Fitting a nanobody to the C-terminal domain of an AMP-binding enzyme

A site where a strand lies beside a helix poses a mixed chemical problem. Its backbone groups and polar side chains give up water when a binder arrives, while its oily side chains offer surface to bury, and one loop may have to serve both. Here the target is an AMP-binding enzyme C-terminal domain-containing protein from Paenibacillaceae, possibly just one domain of it. All structures and binding effects are computed, not measured.

Target sequence: MMVIDSAVIGLSLPCEGERLVACVVLRDGGSLDLAQLQAFCEPSLARYKWPTQLFILDSLPRTVVDKVDKKQLRKQLFNLIPKS

Starting nanobody: QVQLVESGGGLVQAGGSLRLSCAVSGRTSGTSIYGWFRQAPGKEREFVAGIRASNGRTYVADSAKGRFTISRDNAKNSVYLQMDSLKPEDTALYYCAAGSRLVRYPGRINLFVDYWGQGTQVTVSS

Co-folded model of the target and the binder:
């Protein structure tokens, strides 16, 4: 199995509404692109729920209770998103 | 708190080689990745290479692949950037960096940096 950790977050962008972004941690030597991720979503999710951008991280930030810190993740990724 | 001190910069002719060193001191708990960034005049600081502290896995930006190698010597608390086949476009201030998280996305690698060094100048003449 290639993906060892994951999260999906929404980013609120100016004049765009919310963009869904997938963040995944891969096993060493693994690869994943957006098309592959979306193909995985197709049988289970309506298209408007599909992530439209993918980031591969070496780890996900965690809160003190060991759940994904989505607030920190949004902050870190906001400036990496291409603005329309 | 982590302190990073770069050395090894200088003037070198195109096609030549240079090795940058980064001495790491201070409390390193919480630091996952050491790396190198560079900033040429008029350009944004960009990621060059990184190495994960826990397992030594390396990441190299496309512009440097096959030419630059990052390594780490745990006994000396040092991180190295071996730069081979240098080109004039490699001219920049090179910064050692320590951070918590590396991210990849199409055409890009980046590091969320917690600590920066002061920089060492690399100048490649044609």
């Amino acid at each position: 199995m290639m993906v060892i950790d994951s999260a999906v977050i929404g980013l609120s962008l100016p004049c765009e509404g919310e963009r869904l972004v997938a963040c995944v941690v891969l096993r060493d030597g693994g690869s994943l692109d957006l098309a592959q991720l979306q193909a995985f979503c197709e049988p289970s999710l309506a298209r408007y729920k599909w992530p439209t951008q993918l980031f591969i991280l070496d780890s996900l930030p965690r809160t003190v209770v060991d759940k994904v810190d989505k607030k920190q993740l949004r902050k870190q990724l906001f400036n990496l998103i291409p603005k329309s | 708190q982590v302190q990073l001190v770069e050395s090894g910069g200088g003037l070198v002719q195109a096609g030549g080689s240079l090795r940058l060193s980064c001495a790491v001191s201070g409390r390193t708990s919480g630091t996952s990745i050491y790396g190198w960034f560079r900033q040429a005049p008029g350009k944004e600081r960009e990621f060059v290479a990184g190495i994960r502290a826990s397992n030594g896995r390396t990441y190299v930006a496309d512009s440097a692949k096959g030419r630059f190698t990052i390594s780490r010597d745990n006994a000396k608390n040092s991180v190295y950037l071996q730069m081979d086949s240098l080109k004039p476009e490699d001219t920049a201030l090179y910064y050692c960096a320590a951070g918590s998280r590396l991210v990849r996305y199409p055409g890009r690698i980046n590091l969320f940096v917690d600590y920066w060094g002061q920089g060492t100048q690399v100048t490649v003449s044609s």

Numbering runs sequentially along each chain, with no antibody scheme. The target's site comprises a strand from Q53 to L57, a loop from D58 to P61, and a helical stretch from Q72 to L80, followed by P82. The nanobody meets it mainly through CDR3. Every substitution is in the binder, and each step is compared with the baseline, the best design so far.

The first step is F112M, in CDR3, where the phenylalanine rests against the target's helix at Q76 and L80. Predicted affinity decreases, and the complex has no reliable pose. A flexible methionine may fill this space less well than a ring.

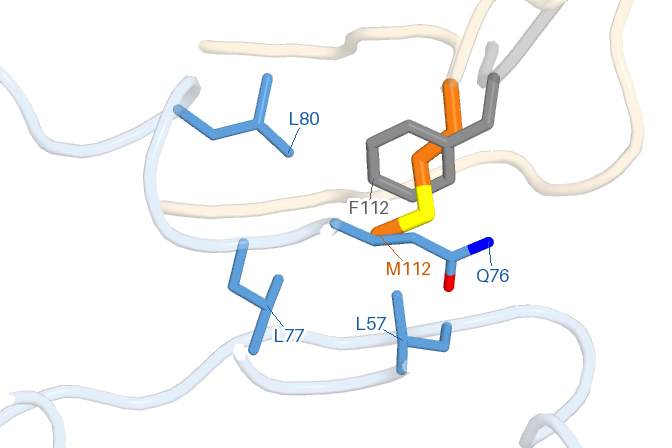
F112M near target L57, Q76, L77 and L80, with the old side chain gray, the new one orange and target residues blue. Here and below, any dashes link polar atoms that lie close in one sampled model; only those that persist from model to model count as bonds in the text.

Next comes R52I+Y59L+L102Y. In CDR2, R52 grazes target D28 and D58, and Y59 makes no lasting contact. In CDR3, L102 hydrogen-bonds to target D58 through its backbone. Predicted affinity decreases sharply, leaving no dependable pose. Removing a positive charge near two aspartates could be costly, but the three effects cannot be separated.

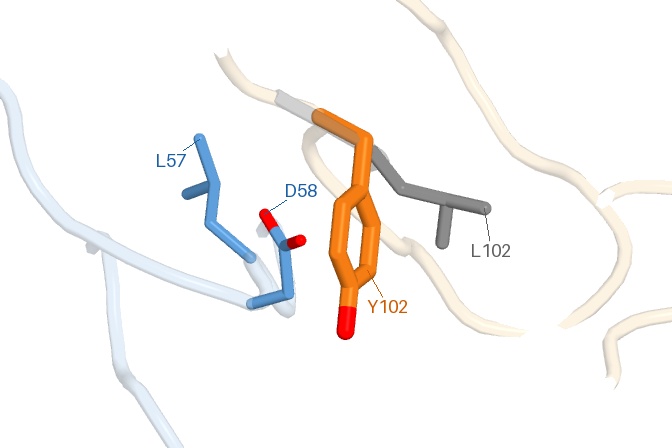
L102Y, laid onto the earlier design's pose, beside target L57 and D58.

I109V+F112L shrinks two CDR3 residues: I109, which has no consistent target contact, and F112, which lies on the helix. The result is a large decrease in predicted affinity, with the binder's placement uncertain. Trimming both may leave the loop poorly supported.

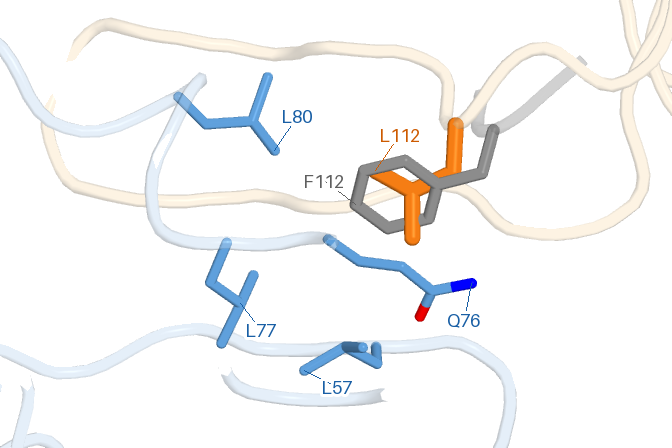
F112L with target L57, Q76, L77 and L80.

In I33V+Y105F, the CDR1 isoleucine only brushes target D58, while the CDR3 tyrosine lies against target F55 and L80. Predicted affinity decreases steeply. Just a methyl group and a hydroxyl are gone, and without a trustworthy pose it is unclear which matters.

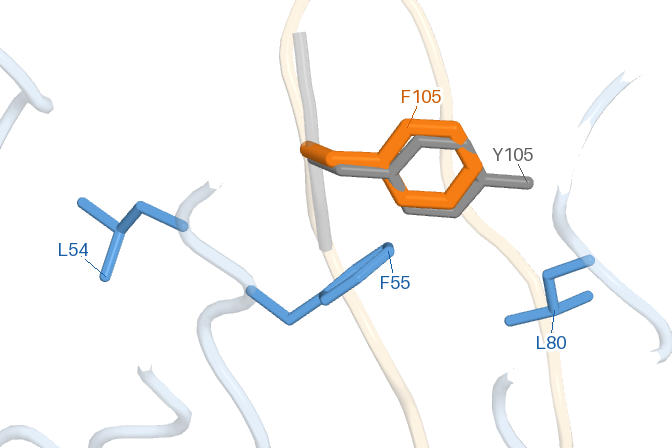
Y105F with target L54, F55 and L80.

S100A+R101Y+F112L combines the leucine at 112 with two other CDR3 substitutions. S100 lightly touches target S59 and Q76. R101 hydrogen-bonds to both and lies along target L57, S59 and P61. Predicted affinity decreases by a wide margin, and no clear pose emerges. Tyrosine may be a poor replacement for arginine's flexible reach, though it is not tested alone.

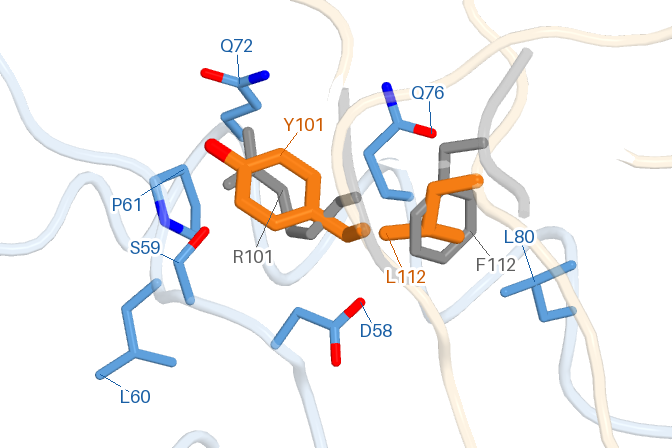
R101Y and F112L among target D58 to P61, Q72, Q76 and L80.

I33Y+F112L replaces the isoleucine at the edge of target D58 and the ring on the target's helix. Predicted affinity decreases. The pose is again too uncertain to explain why, and the baseline is still the starting design.

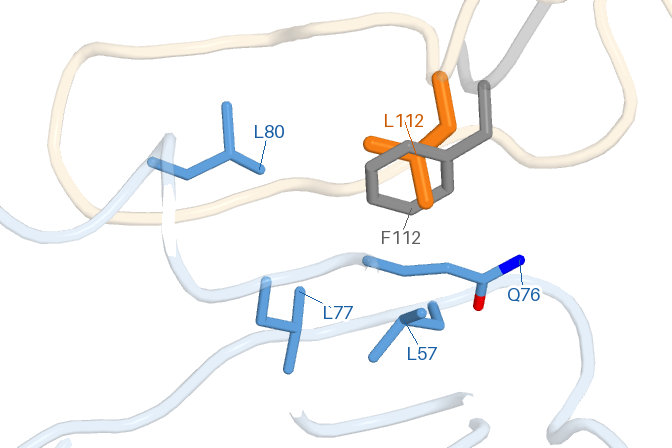
F112L beside target L57, Q76, L77 and L80.

The next step is S100A+P106D, both in CDR3. S100 skims target S59 and Q76, and P106 skims target L54. Predicted affinity increases, and the pair enters the baseline. A100 makes no persistent contact, while D106 hydrogen-bonds to target Q53. A carboxylate is a natural partner for a glutamine amide, so this bond plausibly helps, although neither substitution is isolated.

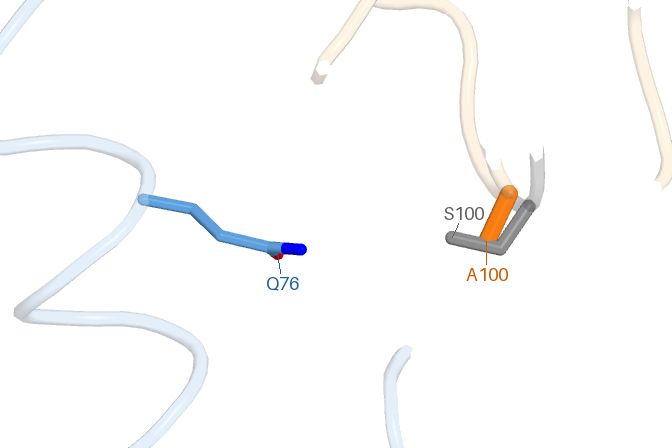
S100A near target Q76.

V103T alters a CDR3 valine nestled among target F55, L57 and L80. Predicted affinity decreases dramatically, and the pose becomes unreliable. Threonine has nearly the shape of valine but trades a methyl for a hydroxyl. The likely cost is burying that polar group among side chains that cannot hydrogen-bond to it.

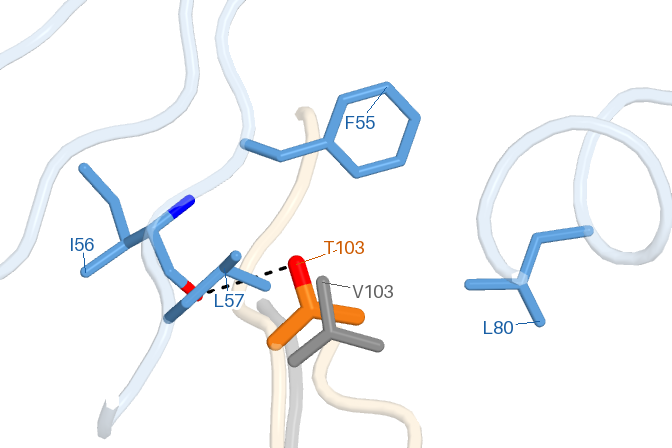
V103T with target F55, I56, L57 and L80.

R104Y+D106R changes the CDR3 residues along the target's strand. R104 pairs backbone to backbone with target I56 and leans on it, and D106 bonds to target Q53. Here predicted affinity decreases. Y104 keeps both interactions with I56, but R106 merely grazes target P82. Binder Y105 picks up a hydrogen bond to Q53 and packing against Q53 and P82, which perhaps fails to make up for the lost aspartate.

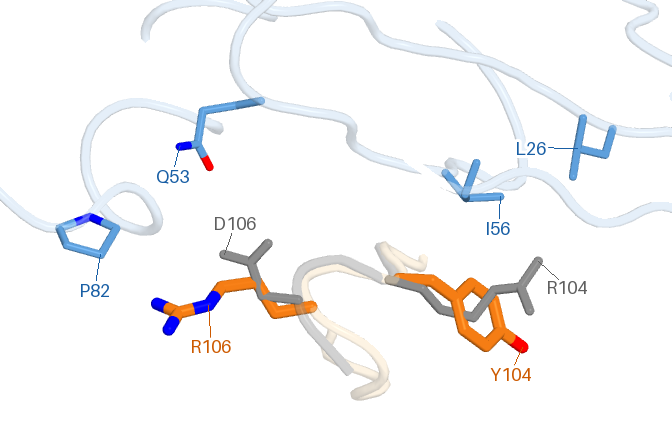
R104Y and D106R with target L26, Q53, I56 and P82.

Y105F now appears alone, removing the hydroxyl from the ring that covers target F55 and L80. There is a decrease in predicted affinity. Phenylalanine keeps the same packing partners, yet binder D106 loses its bond to target Q53. The hydroxyl may help position this part of the loop.

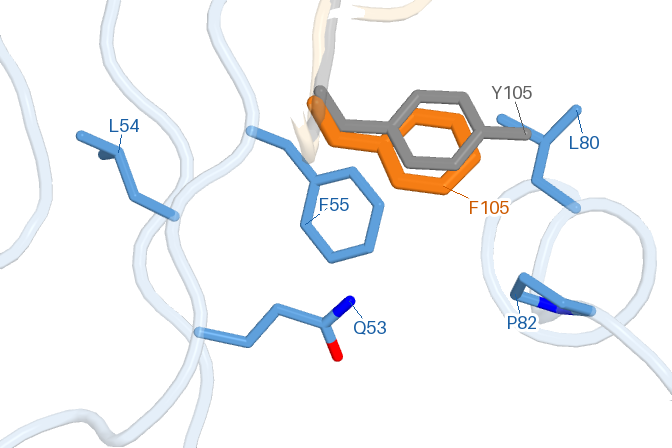
Y105F with target Q53, L54, F55, L80 and P82.

R101S+F112L follows. In this baseline, R101 lies against target S59 and P61, and F112 against target L57, Q76 and L80. Predicted affinity increases, so both are carried forward. S101 hydrogen-bonds to the backbone of target D58, and L112 retains Q76 and L80. Binder R57 in CDR2 loses its salt bridge to target D28, and binder R104 stops packing on target I56. The new backbone bond may outweigh these losses. Since F112L also appears in three steps that lower predicted affinity, its value may depend on the surrounding residues.

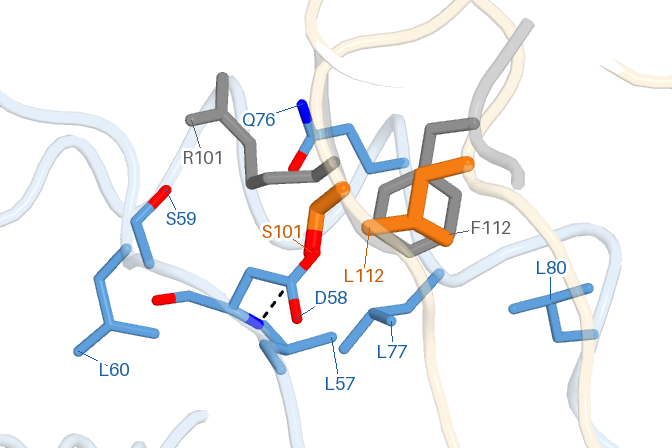
R101S and F112L with target L57 to L60, Q76, L77 and L80.

N110S shortens a CDR3 asparagine that presses on target L80. Predicted affinity increases, and the serine joins the baseline. S110 hardly reaches L80, but binder L112 trades L80 for target L57, and binder D114 gains hydrogen bonds to target Q72 and Q76. The smaller residue seems to let the loop settle differently against the helix.

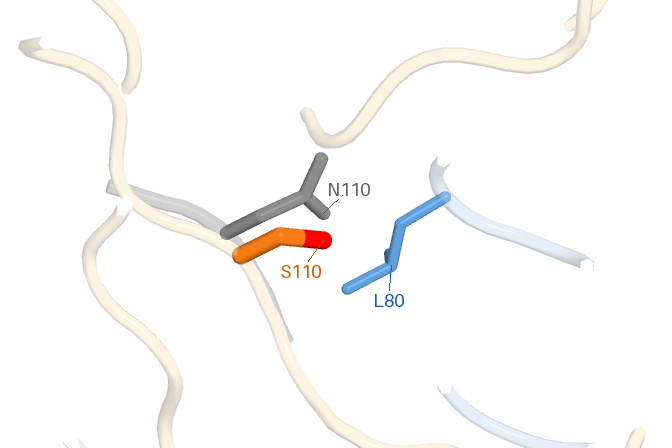
N110S beside target L80.

I33H+S101R replaces the isoleucine that brushes target D58 and the serine bonded to that residue's backbone. Predicted affinity decreases. H33 remains peripheral, while R101 hydrogen-bonds to target S59, including its backbone, and rests on P61. Binder L102 gains a backbone pairing with D58, and L112 reaches target L77. However, the bonds from binder Y105 to the target's L80 backbone and from D114 to target Q72 disappear. Gains at the target's loop may come at the helix's expense.

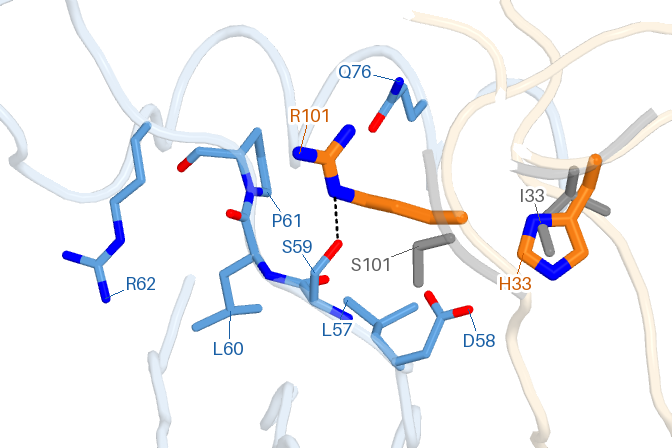
S101R and I33H with target L57 to R62 and Q76.

S101I+V113T swaps that same serine, along with a CDR3 valine in slight contact with target Q76. Predicted affinity decreases greatly. I101 lies on target L57, S59 and P61, and T113 still only skims Q76. Binder L102 pairs with the D58 backbone, and L112 regains target L80. Isoleucine's side chain cannot hydrogen-bond to the target's loop, which may matter, but the contacts do not explain so large a drop.

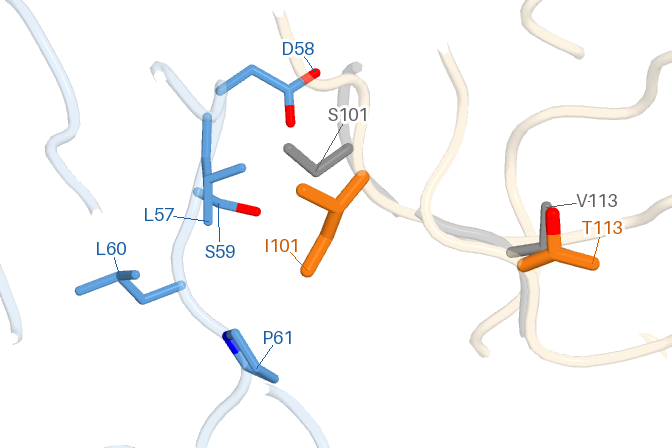
S101I and V113T with target L57 to P61.

I33H+N55S+S101R changes the two residues beside target D58 plus binder N55, a CDR2 residue with no regular target contact. Again predicted affinity decreases. H33 now hydrogen-bonds to D58, R101 bonds to target S59 and packs against S59 and P61, and S55 stays out of the interface. Binder L102 and L112 gain as they did with I33H+S101R, and Y105 and D114 lose the same bonds. The histidine's bond is apparently not enough.

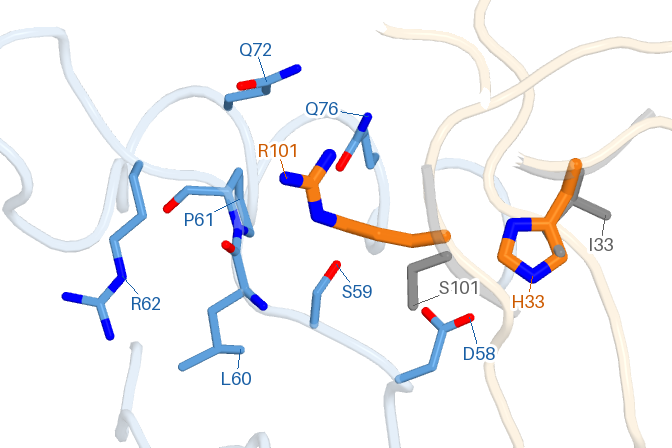
S101R and I33H with target D58 to R62, Q72 and Q76.

S29D+I33H+S101R instead accompanies the pair with a change at S29, a CDR1 serine with no stable target contact. The decrease in predicted affinity is large. D29 makes no lasting contact either, H33 grazes target D58, and R101 engages target S59 and P61. The shifts at binder L102, L112, Y105 and D114 recur. Added negative charge might be unfavorable near target D58, but no direct contact accounts for the extra loss.

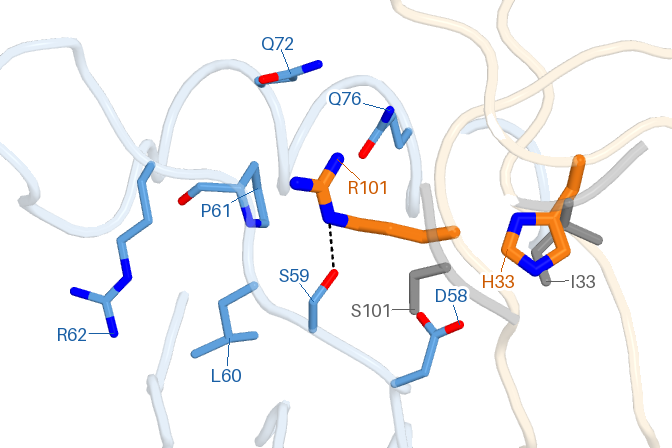
S101R and I33H near target D58 to R62, Q72 and Q76.

I33H+G99A+S101R joins the same two substitutions beside target D58 to one at G99, a CDR3 glycine that does not steadily touch the target. Predicted affinity increases, and all three enter the baseline. H33 bonds to D58. R101 bonds to target S59 and its backbone and lies along S59, L60 and P61. Binder L102 pairs with D58, and L112 adds target L77 and L80. Binder D114 loses target Q72, but Y105 keeps its bond to the L80 backbone. Because I33H+S101R alone lowers predicted affinity, G99A makes the difference in this setting. It has no steady contact of its own, so it probably acts by restricting the loop's shape.

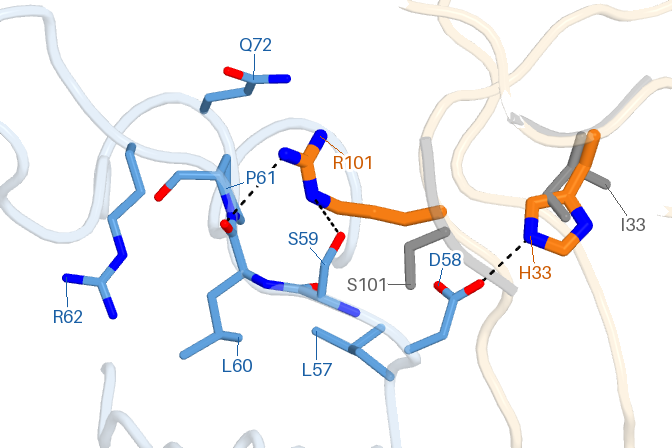
S101R and I33H with target L57 to R62 and Q72.

This design is the best overall, with a confidently modelled interface and a large increase in predicted affinity over the start. It carries I33H, G99A, S100A, P106D, N110S and F112L, with the original arginine back at 101.

Final nanobody: QVQLVESGGGLVQAGGSLRLSCAVSGRTSGTSHYGWFRQAPGKEREFVAGIRASNGRTYVADSAKGRFTISRDNAKNSVYLQMDSLKPEDTALYYCAAAARLVRYDGRISLLVDYWGQGTQVTVSS

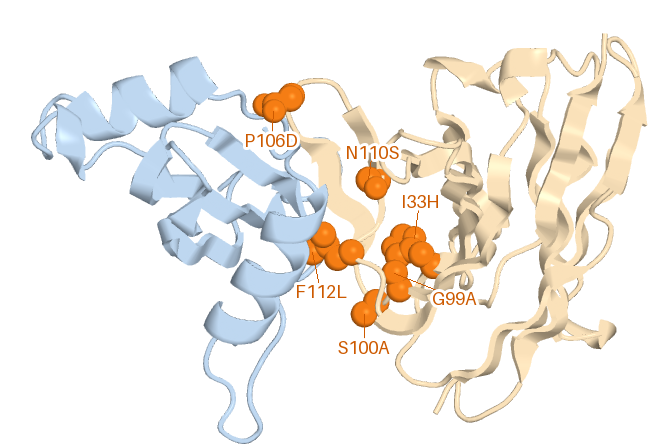
The final complex, with the target pale blue, the binder pale orange and side chains that differ from the start as orange spheres.

The predictions favor a CDR3 that pairs its backbone with target I56 and D58, through binder positions 104 and 102, while covering the oily patch of target F55, L57 and L80. That cover comes from a nonpolar valine at 103, a tyrosine at 105 with its hydroxyl intact and, in the final setting, a leucine at 112 against the helix.

Around this core, the favored binder residues are polar: D106 for target Q53, D114 for target Q76, and H33 and R52 for target D58, with R52 forming a salt bridge. Position 101 appears to suit a side chain that hydrogen-bonds to the target's loop, either serine or arginine, with the return to arginine paying off only alongside A99. A small serine is preferred over asparagine at 110.

The predictions argue against threonine at 103, phenylalanine at 105 and methionine at 112. Less certainly, since they come only in combinations, they disfavor tyrosine or isoleucine at 101, arginine at 106 and aspartate at 29. They also caution against simply adding contacts: the favored design engages the target's loop while keeping its hold on the helix.